Substitutions in a nanobody directed at an ethyl tert-butyl ether degradation protein

The starting design was a 113-residue nanobody that sat against a helical surface of its target, an ethyl tert-butyl ether degradation protein from Betaproteobacteria. All structures and changes in binding described here were computed, not measured.

Target sequence: MEDRVVIKVSVYYPYTPDNRFDFTYYCNEHMPMVKDRLGDACQGIAVDRGISAEAPGSEPLYAAVCHLFFNSVEDFGAAFAPHEKEIMEDIPNYTDIKPVIQISEVLINARRSEHGPFHLHLPDTTA

Starting design: EVQLVESGGGVVQPGGSLRLSCVASRITFGITFSAWYRQTPGNQRDWLATILFLGLELYADSVKGRFTVSRDNAKNTVYLQMNSLRPEDTALYYCRDNEQDYWGQGTLVTVSS

Here is the predicted structure of the unmutated complex.
Amino acid sequence: MEDRVVIKVSVYYPYTPDNRFDFTYYCNEHMPMVKDRLGDACQGIAVDRGISAEAPGSEPLYAAVCHLFFNSVEDFGAAFAPHEKEIMEDIPNYTDIKPVIQISEVLINARRSEHGPFHLHLPDTTA
Amino acid sequence: EVQLVESGGGVVQPGGSLRLSCVASRITFGITFSAWYRQTPGNQRDWLATILFLGLELYADSVKGRFTVSRDNAKNTVYLQMNSLRPEDTALYYCRDNEQDYWGQGTLVTVSS
Repeated sequence: MEDRVVIKVSVYYPYTPDNRFDFTYYCNEHMPMVKDRLGDACQGIAVDRGISAEAPGSEPLYAAVCHLFFNSVEDFGAAFAPHEKEIMEDIPNYTDIKPVIQISEVLINARRSEHGPFHLHLPDTTA
Repeated sequence: EVQLVESGGGVVQPGGSLRLSCVASRITFGITFSAWYRQTPGNQRDWLATILFLGLELYADSVKGRFTVSRDNAKNTVYLQMNSLRPEDTALYYCRDNEQDYWGQGTLVTVSS
């Protein structure tokens, strides 16, 4: 693995009471196409269904969130650009929500392994 | 068969500004994206900026806040506005269309007092 900064592209679909989000299409049709088009540049994918916001019984802030992981902003741009139109034109097939996109540097990405202890490795944040 | 031609390079003093242009000549009309790179002698090409089809702009940390990428679709042209130039920005600058995996001749930027 090359010594690169890991980045995350987050696609947020803001919740409104009347919006539709078709998770079956999204998870079974849209996201497999996206993964195929992004190829080896894409290091990981997480897709979330919103459950709630902070207040008890409240609706979530986002109906859905997708996180795409890359080894660099350049890798994301190069992999996504040839397929941007196709990916964006598929959005009406699962939602009429206008997504909001944020690109972030991943400072910590720790997950418990299936059968091992959970360890947190702190990042080097020096400029 | 997209051909990309960079222009706008030259000699400028530190703190100065230059605007580079990247013109896509035909075959398939419509620049859907473009990326800018630069290269110093003896080193690999460094990515600087990308503008995506819907206008999302991506920047390397070394140029964020000083360089701005933009696009004029009517002219099939992508621009790199370079401000607050430093001697270390001296390099050969290239644009790239990820649909075609090739490099042009580039345009030379020299920042010297």

Residues are numbered sequentially along each chain, not by an antibody scheme. The binder's CDR2 loop supplied most of the interface: Leu52 lay against target Phe76, Phe80 and Ala81, Leu54 against Met88, and Leu58 against Val73 and Phe76, while Phe53 and Leu54 made backbone hydrogen bonds to target Glu84. Framework Trp47 covered target Val73 and Glu74, Phe33 in CDR1 touched target Ala81, and Asn98 in CDR3 met target Pro82. Each trial modified the best design so far, called the parent sequence.

In the first trial, the Phe33Val and Leu52Gln substitutions seemed to hurt predicted binding, and neither was kept. The variant could not be placed reliably on the target. A polar amide may have been poorly suited to target Phe76 and Phe80, although the smaller residue at binder position 33 could also have contributed.

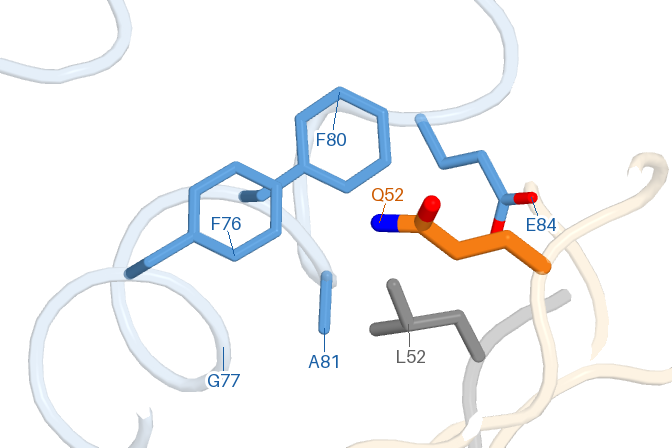
Leu52Gln near target Phe76, Phe80 and Ala81, with the old side chain gray, the new one orange and target residues blue. Only one of the repeated predictions is pictured each time, with dashes for its possible hydrogen bonds; a bond that most other predictions lack is treated as absent in the text.

Phe53Ile with Leu54Met greatly improved predicted binding, and both entered the parent sequence. The backbone hydrogen bonds to target Glu84 survived, and Ile53 also touched target Lys85. Whereas Leu54 had packed only against target Met88, methionine also reached Phe80, Glu84 and Ile101. Its long, flexible side chain plausibly filled this largely nonpolar site better, though the two substitutions were not tested separately.

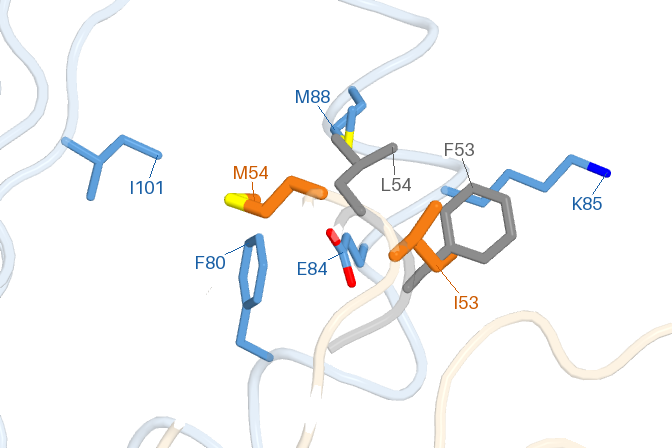
Phe53Ile and Leu54Met with target Phe80, Glu84, Lys85, Met88 and Ile101.

Engineering Phe33Gly and Leu58Phe into the binder gave a looser predicted partner, which was discarded. Glycine gave up the contact with target Ala81, while Phe58 retained target Val73 and Phe76 and added Gly77. Binder Glu99 also gained contacts with target Pro82 and Lys85, so the contacts alone did not explain the decline.

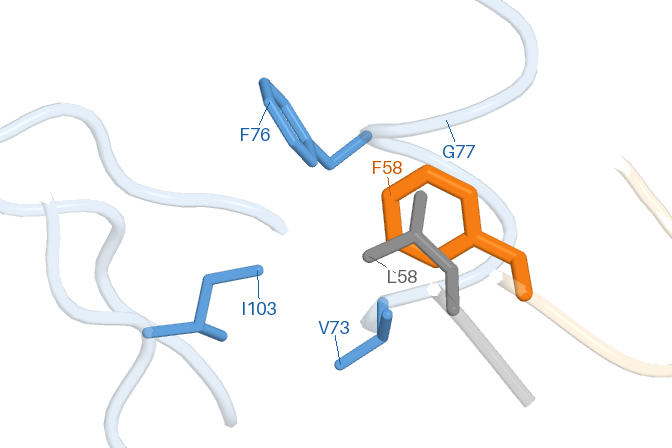
Leu58Phe beside target Val73, Phe76 and Gly77.

The Phe29Ser and Asn98Phe variant was predicted to bind better and became the parent sequence. Binder position 29 had no stable target contact before or after. Phe98 extended the asparagine's contact with target Pro82 to Ala78 and Ala81, suggesting that a broad ring suited these small nonpolar residues, although an indirect contribution from Ser29 remained possible.

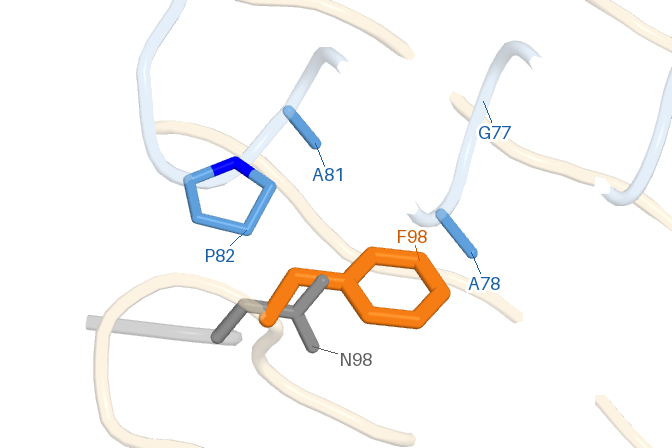
Asn98Phe with target Ala78, Ala81 and Pro82.

Computationally, the binder carrying Met54Asp and Leu56Trp bound less favorably than the parent sequence and was set aside. Asp54 kept the backbone hydrogen bond but lost methionine's packing and brought a negative charge close to target Glu84. Binder Leu52 also left target Phe76. These costs probably outweighed the spread of position 56 from target Ile103 to Phe76 and Ile101, and a new hydrogen bond from binder Tyr37 to target Glu74.

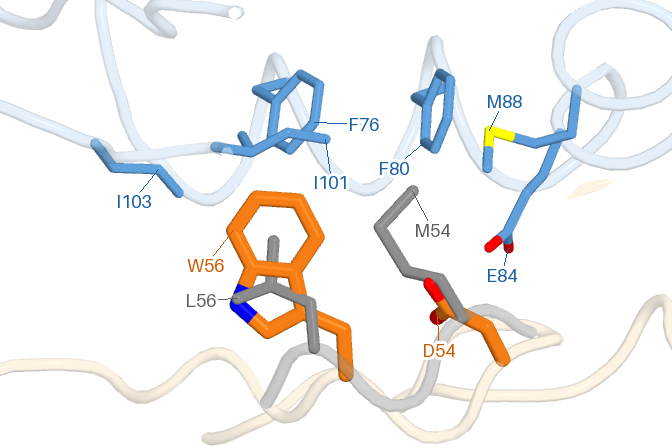
Met54Asp and Leu56Trp among target Phe76, Glu84, Met88, Ile101 and Ile103.

The Leu58Glu and Phe98Leu substitutions seemed to hurt predicted binding severely and were rejected. No dependable model of the complex emerged. Glutamate would have put a charge against target Val73 and Phe76, while leucine removed the ring lying over target Ala78, Ala81 and Pro82.

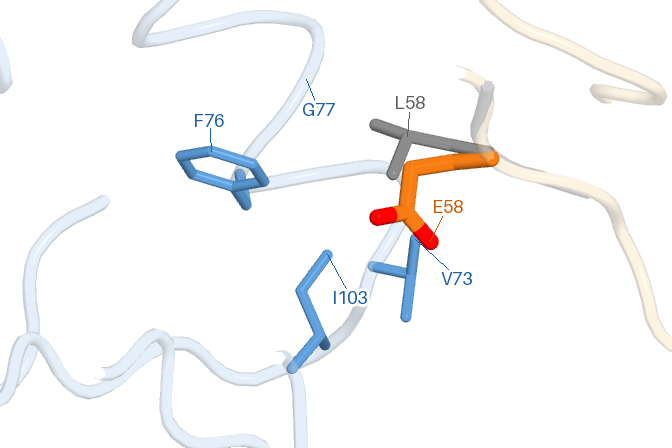
Leu58Glu laid onto the earlier design's pose, near target Val73 and Phe76.

Leu58Val with Phe98Leu also weakened predicted binding greatly, leaving the parent sequence unchanged. The binder's placement was again uncertain, this time without an added charge. Both side chains were nonpolar but smaller than before, so insufficient reach was a plausible cause.

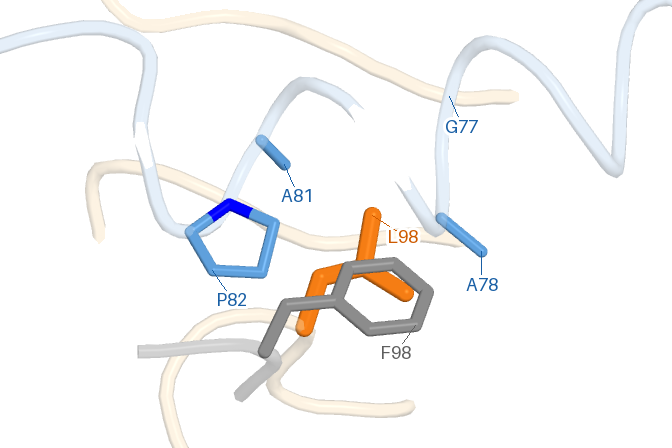
Phe98Leu beside target Ala78, Ala81 and Pro82.

With Ile53Val and Leu58Ala built in, the binder was expected to be a far looser partner and was not retained. No bound arrangement could be trusted. Valine shortened the side chain resting on target Glu84, and alanine removed most of the one covering target Val73 and Phe76, perhaps the greater loss.

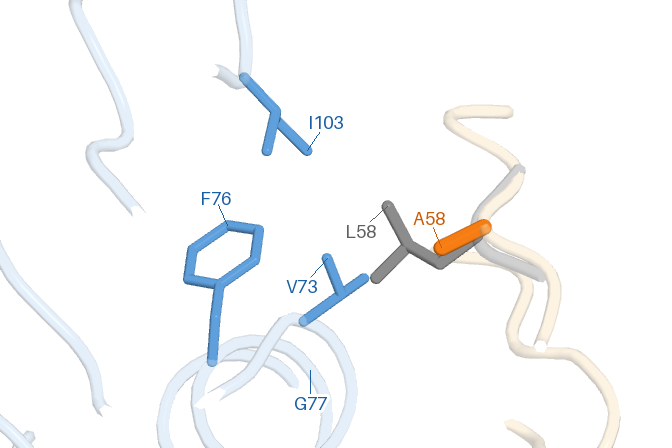
Leu58Ala superimposed on the earlier design's pose, with target Val73 and Phe76.

The Leu58Trp variant was dropped, as it was predicted to bind far worse. It had no reliable pose, and here a single substitution was responsible. Since tryptophan is also hydrophobic, the site at target Val73 and Phef76 appeared to discriminate by size and shape.

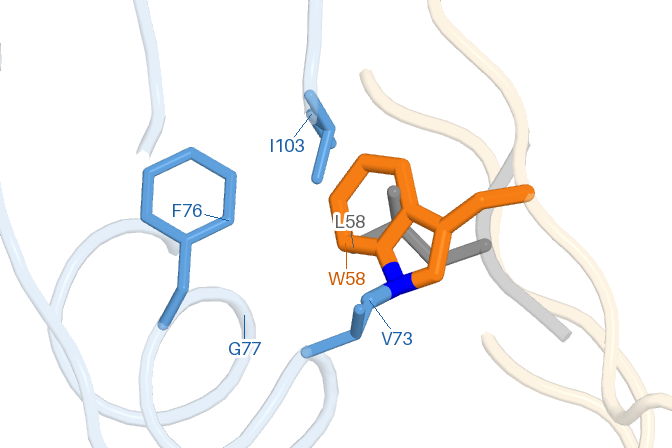
Leu58Trp near target Val73, Phe76, Gly77 and Ile103.

In the calculations, the binder carrying Ile53Leu bound comparably to the parent sequence, which kept isoleucine. Both isomers rested on target Glu84 and made the backbone hydrogen bond to it, an interaction that presumably depended little on where the side chain branched.

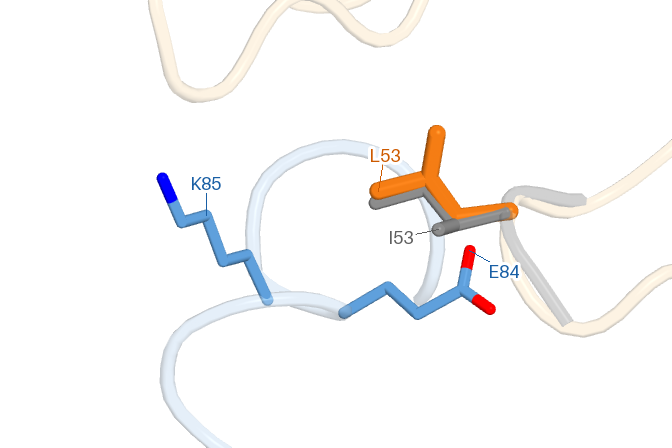
Ile53Leu with target Glu84 and Lys85.

The Phe33Arg and Phe98Leu pair appeared very harmful to modelled binding and was discarded. Phe33 no longer had a stable target contact in the parent sequence, whereas Arg33 touched target Ala81 and hydrogen-bonded to its backbone. Leu98, however, kept Ala81 but lost Ala78 and Pro82, and binder Leu56 replaced Leu52 against target Phe76. The new hydrogen bond apparently did not make up for the altered packing.

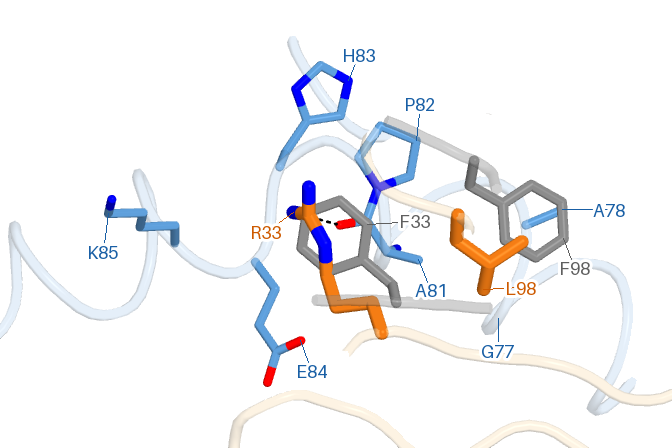
Phe33Arg and Phe98Leu with target Ala78, Ala81, Pro82 and neighboring residues.

Leu56Tyr with Phe98Ile sharply weakened predicted binding and was not carried forward. Tyrosine preserved the contact with target Ile103, but Ile98 reached only target Ala81 and Pro82, missing Ala78. Binder Leu52 also lost target Phe76. These losses may have outweighed the hydrogen bond gained between binder Tyr37 and target Glu74.

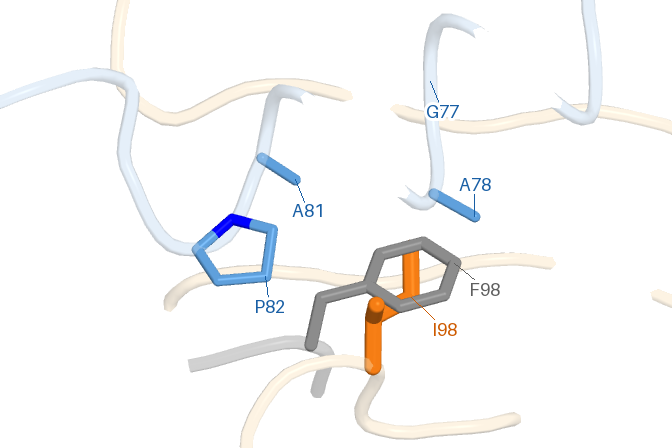
Phe98Ile near target Ala78, Ala81 and Pro82.

Introducing Met54Ile and Phe98Leu made a looser predicted partner, so the parent sequence stood. Ile54 held target Glu84 and Met88 but lost Phe80 and Ile101, and Leu98 touched only target Ala81. At both sites, a shorter, branched side chain seemed unable to span the same surface.

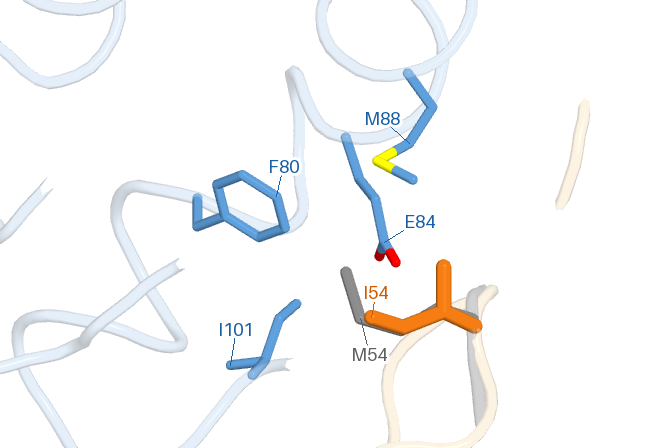
Met54Ile among target Phe80, Glu84, Met88 and Ile101.

The Leu56Asp and Leu58Val variant was rejected, with much worse predicted binding. Its position on the target was unresolved. Aspartate would have set a charge beside nonpolar target Ile103, and valine may have fallen short of target Val73 and Phe76.

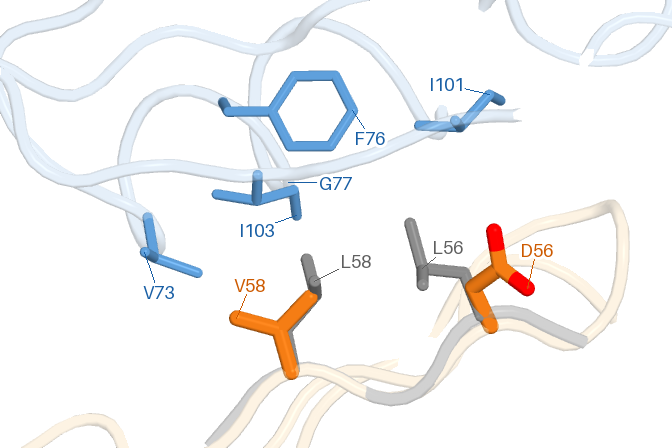
Leu56Asp and Leu58Val laid onto the earlier design's pose, with target Val73, Phe76 and Ile103.

Computationally, the binder carrying Leu52Val and Phe98Tyr compared unfavorably with the parent sequence and was dropped. Val52 kept target Phe80 and Ala81 but exchanged Phe76 for Glu84. Tyr98 retained only target Ala78, perhaps because its hydroxyl shifted the ring. New contacts from binder Tyr37 to target Glu74 and binder Leu56 to target Phe76 apparently did not compensate.

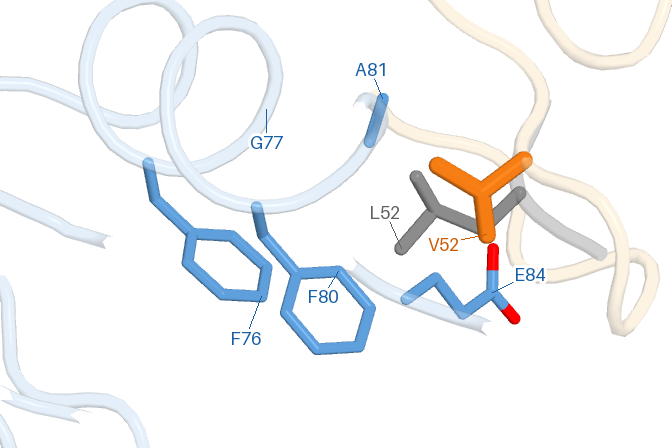
Leu52Val beside target Phe76, Phe80, Ala81 and Glu84.

The Leu52Gln and Phe98Trp substitutions seemed to damage predicted binding greatly, and neither was adopted. Without a credible complex, the cause remained open. Glutamine again placed a polar group by target Phe76 and Phe80, and tryptophan may have been too bulky for the surface around target Ala81.

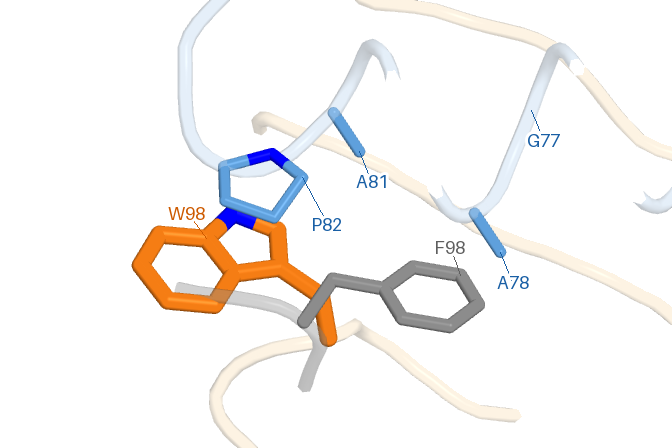
Phe98Trp with target Gly77, Ala78, Ala81 and Pro82.

Leu56Ser with Phe98Met weakened computed binding severely and was discarded. This variant also lacked a well-defined pose. Serine removed the nonpolar side chain that had met target Ile103, and flexible methionine may have been a poor replacement for a flat ring against the target helix.

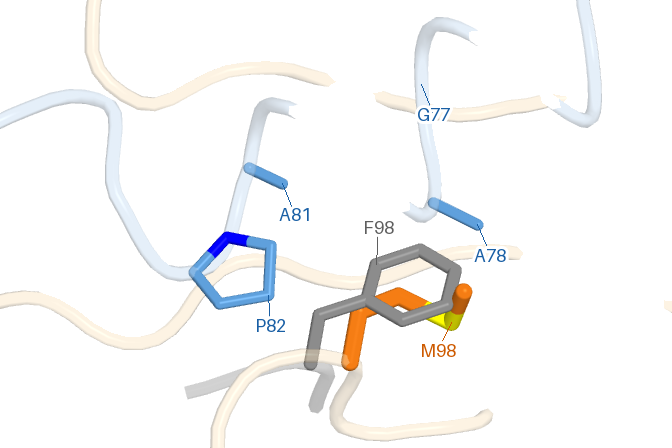
Phe98Met near target Ala78, Ala81 and Pro82.

When Phe33Gly was introduced alone, the binder became a tighter predicted partner and the new parent sequence. Phenylalanine had made no lasting target contact and glycine only grazed target Ala81, so direct contacts did not explain the gain. The result cast suspicion on Leu58Phe in the earlier pairing with Phe33Gly, although the parent sequence had changed in between.

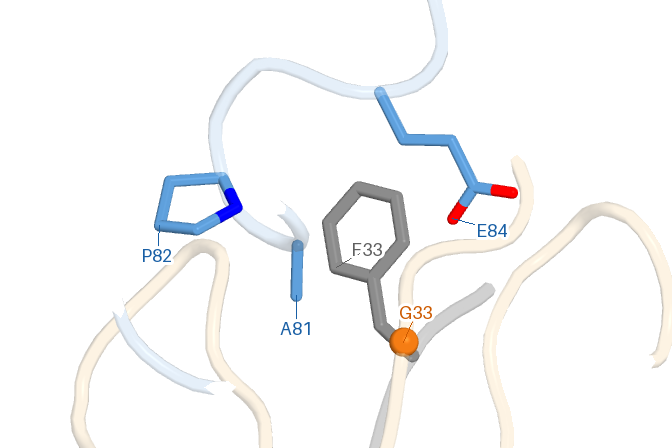
Phe33Gly with target Ala81, Pro82 and Glu84.

The Gln100Gly variant brought neither gain nor loss in predicted binding, and glutamine was retained. This was consistent with a CDR3 position at which neither residue steadily engaged the target.

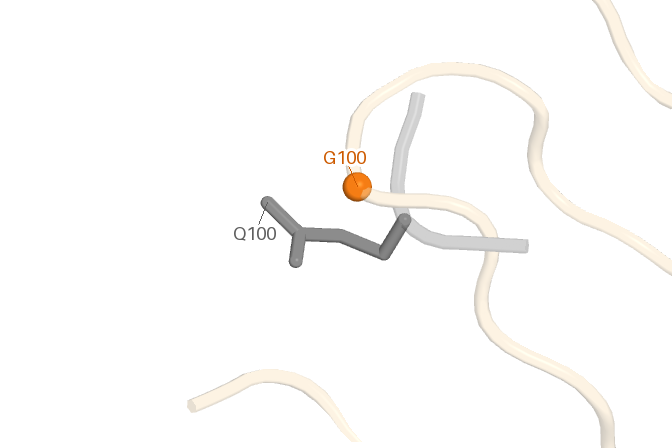
Gln100Gly, with no target residue close enough to be drawn.

The best design overall carried Phe29Ser, Phe33Gly, Phe53Ile, Leu54Met and Asn98Phe. It was predicted to bind far better than the starting design, and its interface was modelled with confidence.

Final design: EVQLVESGGGVVQPGGSLRLSCVASRITSGITGSAWYRQTPGNQRDWLATILIMGLELYADSVKGRFTVSRDNAKNTVYLQMNSLRPEDTALYYCRDFEQDYWGQGTLVTVSS

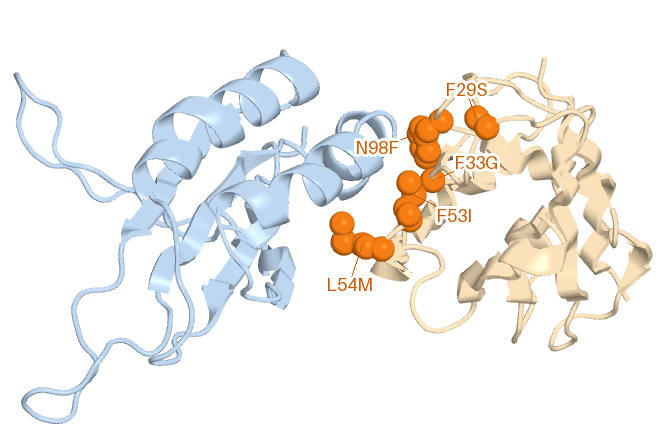
The final complex, with the target pale blue, the binder pale orange and side chains that differ from the start as orange spheres.

Taken together, the predictions favored closely fitted nonpolar side chains along the target's helical face. In CDR2, this meant leucine at position 52 against target Phe76, Phe80 and Ala81, a long methionine at 54 reaching target Phe80, Met88 and Ile101, and leucine at 58 on target Val73 and Phe76. Binder positions 53 and 54 supplied backbone hydrogen bonds to target Glu84, with isoleucine and leucine serving about equally at 53. Binder Trp47, never varied, covered target Val73 and Glu74, and phenylalanine at 98 best spanned target Ala78, Ala81 and Pro82. In that setting, glycine was preferred to phenylalanine at binder position 33.

The predictions disfavored acidic residues at binder positions 54, 56 and 58, glutamine or valine at 52, and every replacement tried for Leu56, Leu58 or Phe98. Of these cautions, only the one against tryptophan at 58 rested on a single substitution. The rest came from paired changes, which collectively favored preserving the size, shape and nonpolar character of the interface side chains.